Researcher: How does a small helical protein grip a surface where greasy strand side chains lie beside a polar, positively charged loop? It has to cover the first without stranding the hydrogen-bonding groups of the second. The target is the bacterial histidine biosynthesis bifunctional protein HisIE, possibly just one domain of it, and the binder has 85 residues.

Target: MPTIVIDDRTKQVLMMAYVNEESFNLSLKTRQTWFWSRSRKELWHKGATSGNTQQIVSIDIDCDEDTLLMKVIPAGPACHTGHTSCFYRTILPVANEEE

Starting binder: SNLSYAERDRLFSEFEEAANNGDVARAMRILIRLGNARLSELENLAFDLAPEMFNSLIAGDYEAFARYRREFRETRAEIRRRRAQ

The two are predicted to dock like this:
């Protein structure tokens, strides 16, 4: 199932990926995002090597049941100096009317 | 859902067009359709590359976007070659 990952704090779309039954069960068990590679036929744990894992807050399914929505808190470098906010630009540059 | 080859090929092309134009919402809707489609083995490779293009686009990593787009185009060219033989 196609999956949209959203930063729960900023509401920005972080990424899209694919989830199957096995990666979904791992995501539930670990509360971290796990995905499925359709071409490699293997699981992958987002951030396992880099440390930039994604802690799952909630998982929703679209009303058409064709998309998962995962709200996460990403474990990434803090705003490089430990500040409470990152003054770097927003990573979702699409035309929005708000936010 | 069982899309025809022509429909899948069109969706891959429309995804690339949307991504090239920065049309994030349209690119996302197309990825949802492709992700719910039954794909061939080589089409699954093109599909795995498409989210990487999308993710690179929204991250503003245009070097990565260009790299994944090149691989995506090469994969799609191979799909079309095998279809034509």

Modeller: All structures and outcomes here are model predictions, not experimental results. The binder's second and third helices meet the target's strands around Met16 and its loop at Arg38 and Ser39. Mutations are always in the binder, and each design is built on and compared with the current lead, initially the starting sequence.

Researcher: Take glutamate in place of Leu39, a loop residue resting on target Arg38, with valine in place of Ala59, which has no steady contact.

Modeller: The calculation strongly disfavors this design, and no reliable pose emerges. Glutamate could in principle pair with arginine, but losing leucine's nonpolar cover may matter more. Valine, a poorer helix former, could also contribute.

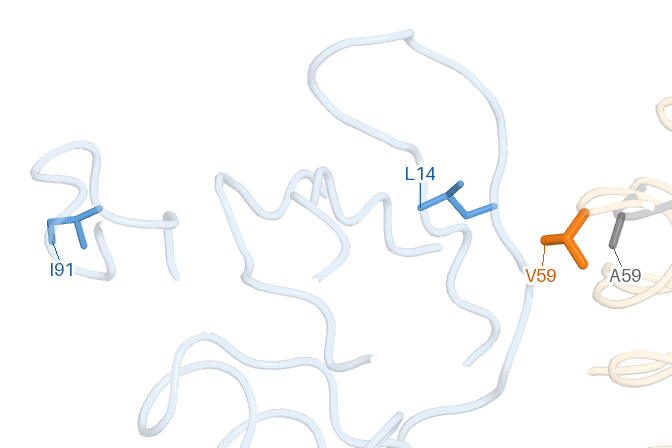
Valine in place of Ala59 near target Leu14 and Ile91, with the old side chain gray, the new one orange and target residues blue. The close-ups each come from a single predicted structure, whose polar contacts are dashed; the text counts only contacts that most of the models share.

Researcher: What about alanine in place of Gly35, whose backbone hydrogen-bonds to target Arg38, and aspartate in place of Asn44, which bonds to and lies against that arginine?

Modeller: It is expected to be a much weaker binder. Asp44 forms a salt bridge with Arg38, while Ala35 keeps the backbone bond and meets target Pro2 and Tyr18. Binder Ile32 trades target Thr67 for Pro2, so the added methyl may be nudging the second helix aside.

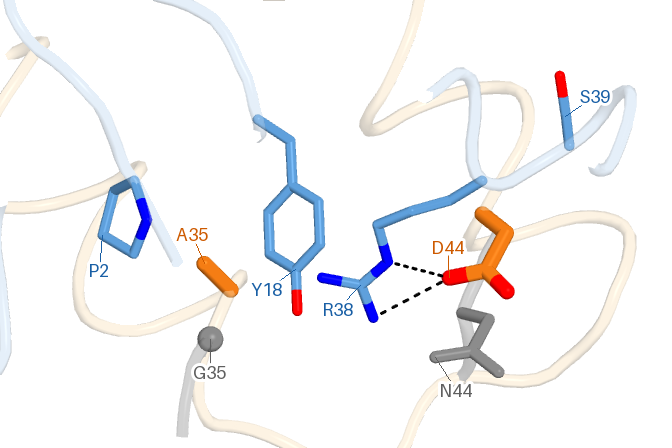
Alanine at 35 and aspartate at 44, with target Pro2, Tyr18, Arg38 and Ser39.

Researcher: And tyrosine in place of Asn44, beside target Arg38, plus lysine in place of Asn55, which touches target Met15 and bonds to the backbone of Met16?

Modeller: That pair is heavily disfavored by the calculation, leaving the binder's placement uncertain. Asparagine's short amide suits an exposed strand backbone, and lysine probably cannot reproduce that bond.

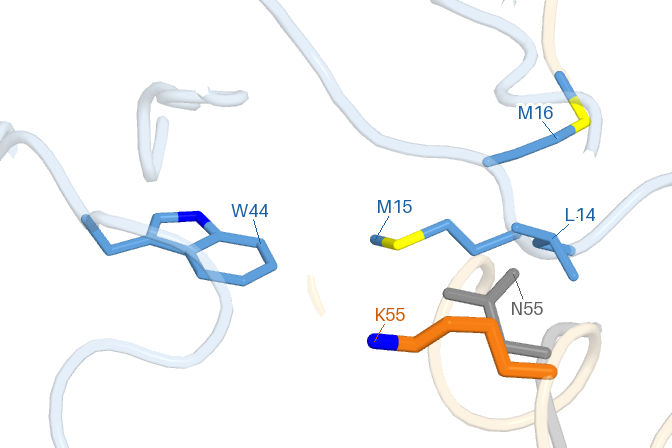
Lysine at 55, overlaid on the earlier pose, with target Leu14, Met15, Met16 and Trp44.

Researcher: Suppose we put glutamine in place of Leu45, which contacts target Ser39, and leucine in place of Phe54, which lies on target Met16.

Modeller: A weaker binder is expected. Both new residues keep their partners, so the contacts offer little explanation. Perhaps leucine covers methionine less well than an aromatic ring does.

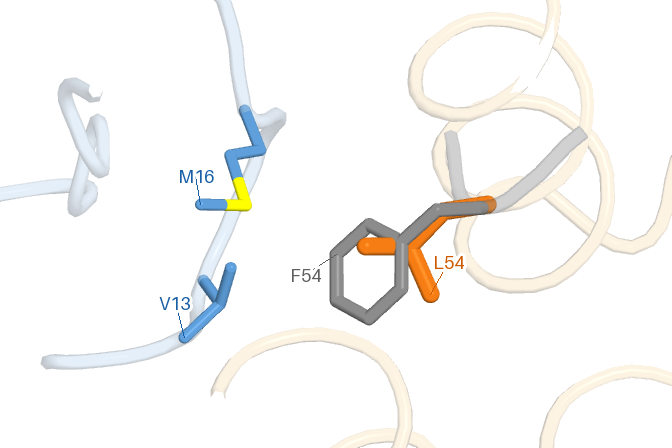
Leucine at 54, with target Val13 and Met16.

Researcher: How about glutamine in place of both Asn44 and Asn55, the hydrogen-bond partners of target Arg38 and the Met16 backbone?

Modeller: The design is sharply disfavored by the calculation and has no dependable pose. The amides survive but extend one carbon farther, which suggests that reach matters at one or both positions.

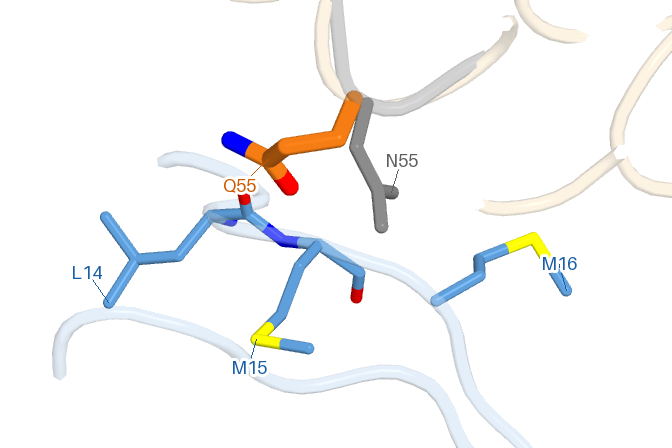
Glutamine at 55, overlaid on the earlier pose, with target Leu14, Met15 and Met16.

Researcher: Consider isoleucine in place of Phe54, over target Met16, and phenylalanine in place of Ile58, which sits against target Val13 and Leu14.

Modeller: Expect a far weaker binder. Ile54 has no lasting contact, and Phe58 lands on target Cys86, Phe87 and Ile91. The overall composition is unchanged, so the strand patch seems to need particular shapes in particular places.

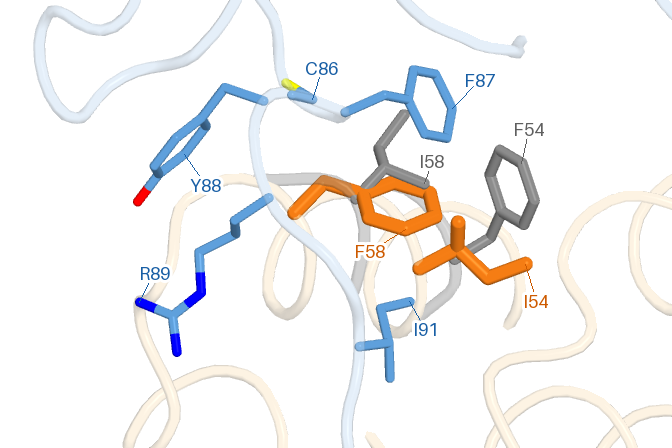
Phenylalanine at 58 and isoleucine at 54, with the old binder overlaid on the new pose, near target Cys86, Phe87 and Ile91.

Researcher: What happens with valine in place of Met28, which touches target Ile4 and Met16, and threonine in place of Ile58, next to target Val13 and Leu14?

Modeller: The calculation disfavors it by a wide margin and finds no convincing arrangement. Both side chains shrink and one turns polar, probably leaving the greasy strands poorly covered.

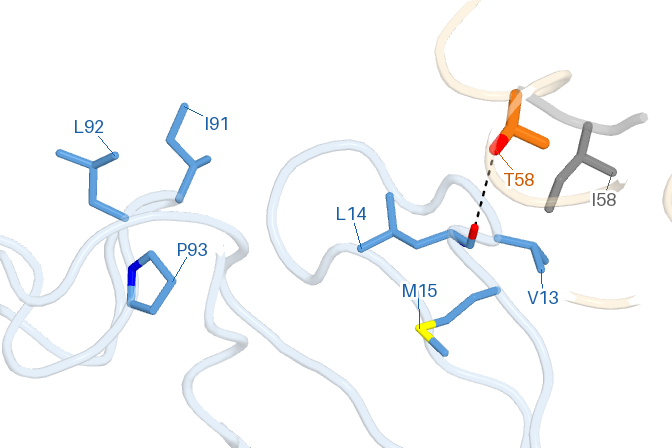
Threonine at 58, with target Val13, Leu14, Met15 and Ile91.

Researcher: Now methionine in place of Asn44, against target Arg38, and threonine in place of Asp48, which hydrogen-bonds to target Ser37 and Ser39 and the backbone of Arg38 and Ser39.

Modeller: This is expected to be a much weaker binder, with no settled pose. A carboxylate can gather a loop's hydroxyls and backbone amides around itself, and threonine is unlikely to manage that. Methionine also gives up a polar partner for the arginine.

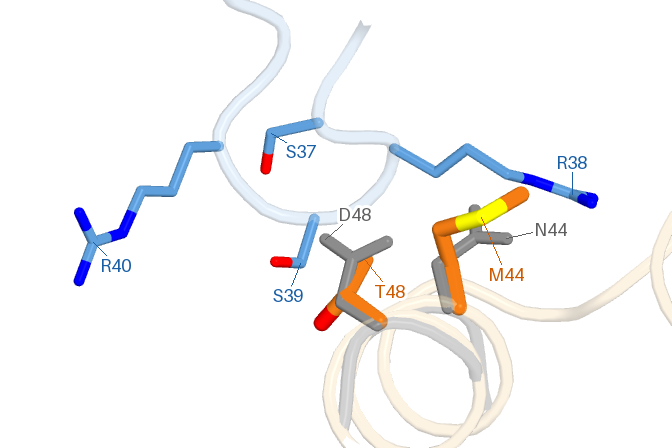
Threonine at 48 and methionine at 44, overlaid on the earlier pose, with target Ser37 through Arg40.

Researcher: Take glutamate in place of Leu45, beside target Ser39, and leucine in place of Phe47, which leans on target Tyr18 and Arg38.

Modeller: It is strongly disfavored by the calculation. Both positions retain their partners and binder Pro51 reaches Tyr18, but binder Ala37 and Leu39 lose Arg38. The ring may help position that arginine, though the added charge could also be responsible.

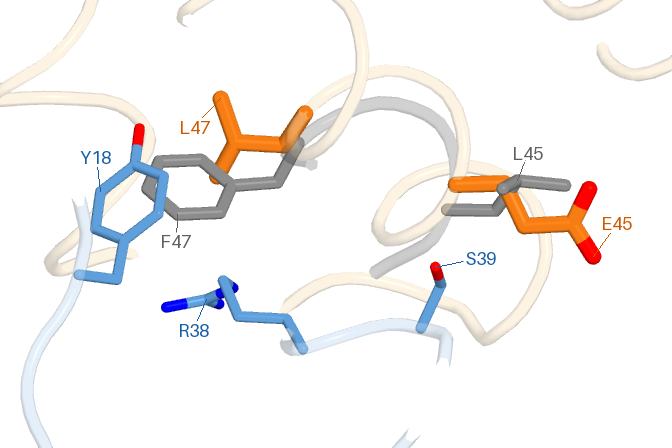
Leucine at 47 and glutamate at 45, with target Tyr18, Arg38 and Ser39.

Researcher: What of glutamate in place of Asp48, at the target's serine loop, and glycine in place of Asn55, at the target's Met16 backbone?

Modeller: A far weaker binder is expected, and its position is unresolved. Glutamate keeps the charge but may overshoot the loop, while glycine has no side chain to offer the strand.

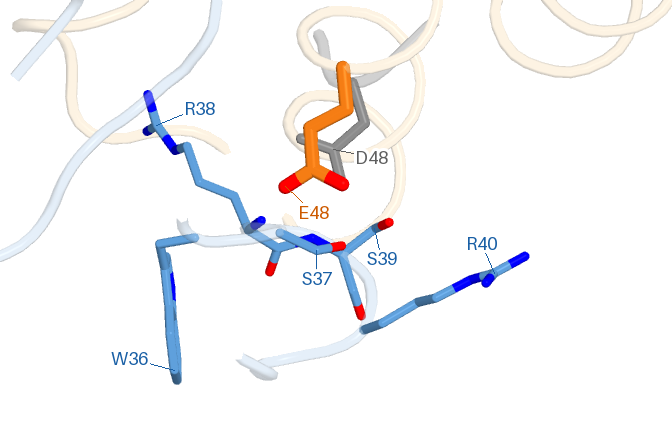
Glutamate at 48, overlaid on the earlier pose, with target Trp36 through Arg40.

Researcher: Then phenylalanine in place of Asp48, that same loop partner, with alanine in place of Pro51, which only grazes target Met16?

Modeller: The calculation heavily disfavors the pair. Phe48 merely brushes target Ser39, and Ala51 still only grazes Met16. Binder Ile32 loses target Thr67, and binder Ala37 and Leu39 lose Arg38. The likeliest cause is the loss of aspartate's hydrogen bonds.

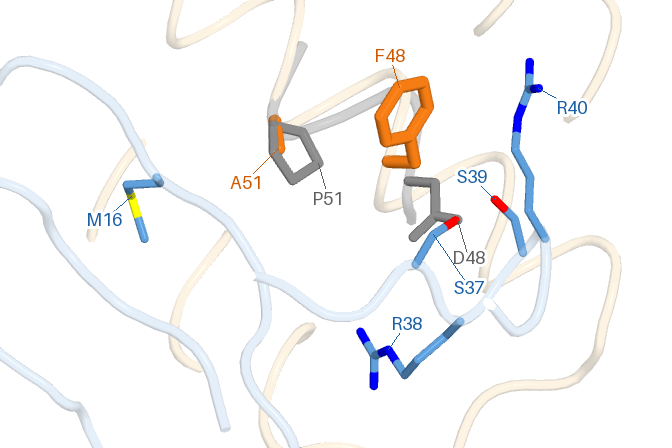
Phenylalanine at 48 and alanine at 51, with target Met16 and Ser37 through Arg40.

Researcher: Suppose leucine goes in place of both Phe47, on target Tyr18 and Arg38, and Phe54, on target Met16.

Modeller: That is expected to be a weaker binder. The leucines keep those neighbors and binder Pro51 gains Tyr18, but binder Ala37 and Leu39 again let go of Arg38. Both designs with Leu47 show this, supporting the idea that the ring organizes the arginine's surroundings.

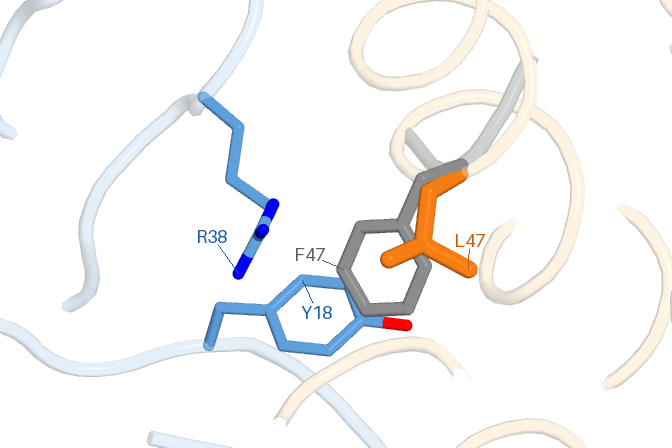
Leucine at 47, with target Tyr18 and Arg38.

Researcher: How does proline in place of Leu45, by target Ser39, fare with glutamate in place of Asp48, which bonds to that serine's loop?

Modeller: It is sharply disfavored by the calculation, without a trustworthy pose. Proline may distort the third helix, and glutamate may again be too long.

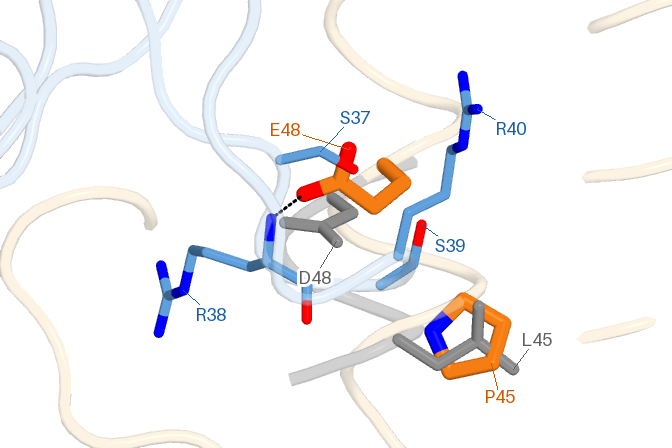
Glutamate at 48 and proline at 45, with target Ser37 through Arg40.

Researcher: And arginine in place of Asn44, bonded to target Arg38, with valine in place of Ala59, which lacks a regular partner?

Modeller: The expectation is a much weaker binder, with no clear docking position. Facing arginine with arginine is probably repulsive, but Val59 also appears in an earlier disfavored design and cannot be cleared.

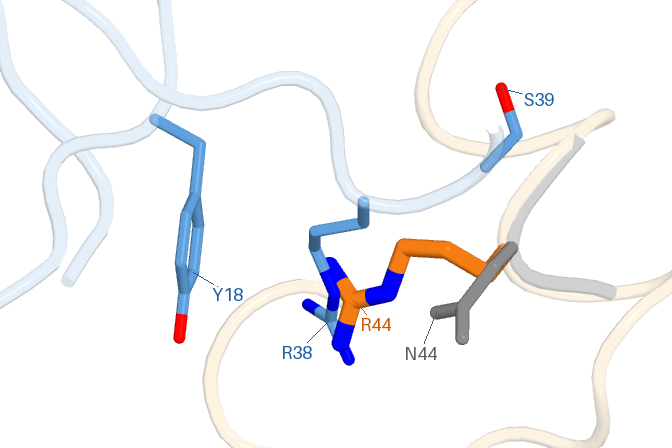
Arginine at 44, overlaid on the earlier pose, with target Tyr18, Arg38 and Ser39.

Researcher: Consider aspartate in place of Asn44, at target Arg38, and valine in place of Leu45, at target Ser39.

Modeller: This design is favored by the calculation and becomes the current lead, carrying both mutations forward. Asp44 makes a salt bridge with Arg38 and touches Ser39, which Val45 also contacts. Adding negative charge at asparagine's length plausibly helps, though valine's share is unknown. It also points to Ala35 as the likely liability in the earlier Asp44 design.

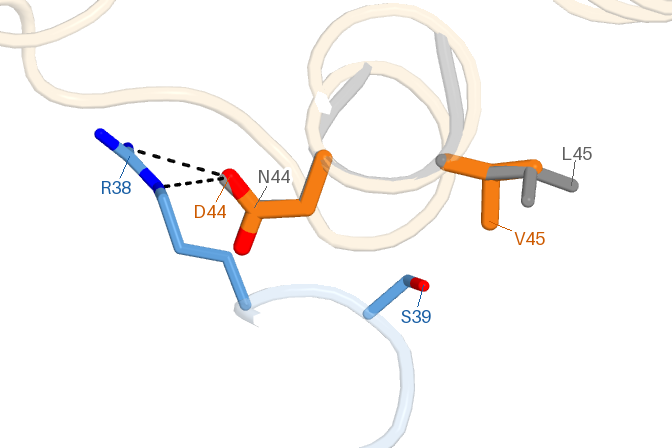
Aspartate at 44 and valine at 45, with target Arg38 and Ser39.

Researcher: What about glycine in place of Pro51, in faint contact with target Met16, and alanine in place of Arg83, which has no steady contact from the fourth helix?

Modeller: It is expected to be a stronger binder, so both mutations enter the current lead. Neither new residue holds on to the target. Binder Met28 gains target Val13, and Asp48 now presses against target Ser39 as Asp44 leaves it. Removing proline may let the helix settle, but the contacts do not establish a cause.

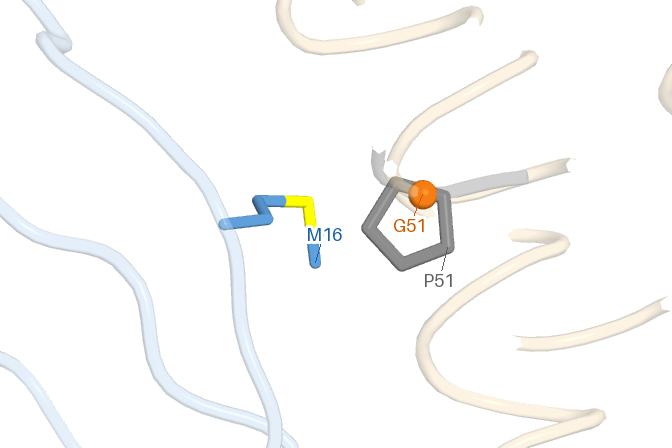
Glycine at 51, with target Met16.

Researcher: Take arginine in place of Ala37, whose backbone bonds to target Arg38, and glutamate in place of Asp44, its salt-bridge partner.

Modeller: The calculation strongly disfavors this one. Glu44 preserves the bridge, but the binder's Arg37 hardly meets Arg38, its Leu39 loses that arginine, and its Met28 loses target Val13. The extra positive charge or the longer acid may disturb the fit.

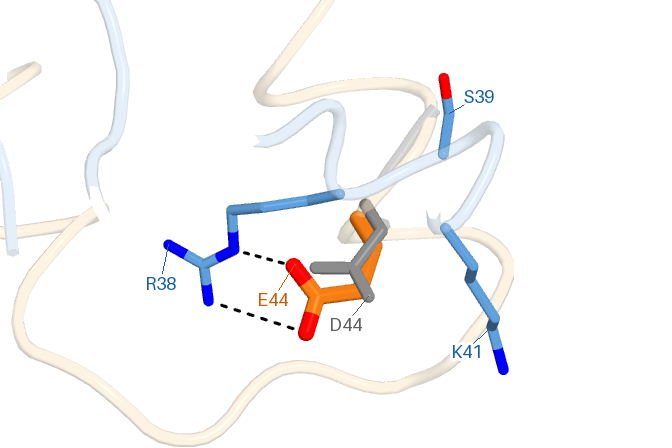
Glutamate at 44, with target Arg38, Ser39 and Lys41.

Researcher: Now tryptophan in place of Asp44, paired with target Arg38, and isoleucine in place of Phe54, against target Met16.

Modeller: A far weaker binder is expected. The pose shifts, with Trp44 on target Tyr18 and Arg38, and binder Ile54 and Ile32 on Met16. The salt bridge disappears, binder Gly35 and Leu39 release Arg38, and Ile32 leaves target Thr67. New nonpolar contact apparently cannot repay those losses.

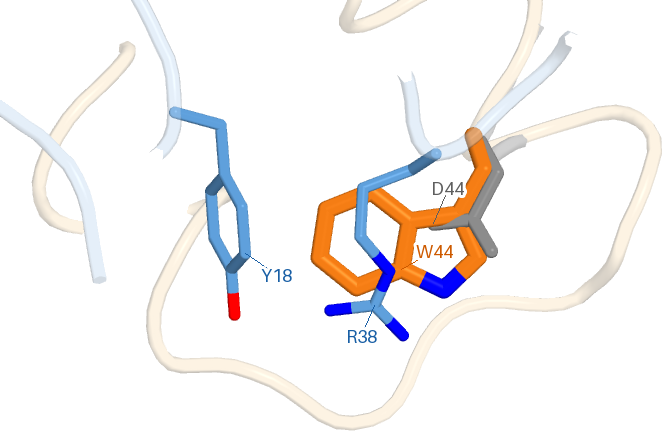
Tryptophan at 44, with the old binder overlaid on the new pose, beside target Tyr18 and Arg38.

Researcher: And tyrosine in place of Phe47, against target Tyr18 and Arg38, with leucine in place of Gly51, which has no stable contact?

Modeller: The pair is favored by the calculation and joins the current lead. Tyr47 keeps the ring's partners, while Leu51 settles onto target Met16 and Ala17. Leucine probably fills vacant space and steadies the helix, although tyrosine may contribute too.

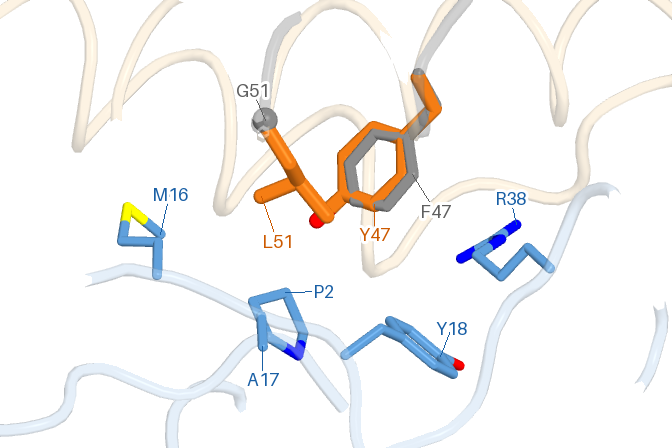
Tyrosine at 47 and leucine at 51, with target Pro2, Met16, Ala17, Tyr18 and Arg38.

Researcher: Which design comes out best overall?

Modeller: That last one, carrying Asp44, Val45, Tyr47, Leu51 and Ala83. It is expected to be a much stronger binder than the start, and its interface is confidently predicted.

Final binder: SNLSYAERDRLFSEFEEAANNGDVARAMRILIRLGNARLSELEDVAYDLALEMFNSLIAGDYEAFARYRREFRETRAEIRRRAAQ

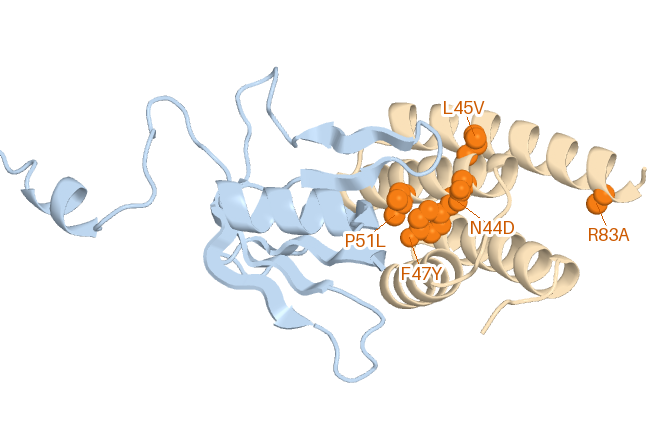
The final complex, with the target pale blue, the binder pale orange and side chains that differ from the start as orange spheres.

Researcher: So what does this target want from a binder?

Modeller: Over the target's strands around Met16, the predictions favor fitted nonpolar side chains: the binder's Met28, Leu31, Leu51, Phe54 and Ile58, with Asn55 bonding to the strand backbone. At the edge, binder Ile32 meets target Thr67, and Asn36 bonds to the backbone of target Asp66.

At the target's loop, they favor short acids, Asp48 for the serines and backbone and Asp44 for Arg38. The binder surrounds that arginine with Gly35, Leu39 and an aromatic ring at 47, while Val45 rests on target Ser39.

Because the mutations come in pairs, individual blame is tentative. Still, the predictions argue against lengthening or replacing either aspartate or Asn55, adding positive charge near target Arg38, enlarging Gly35, putting proline at 45, or trading the rings at 47 and 54 for aliphatic side chains.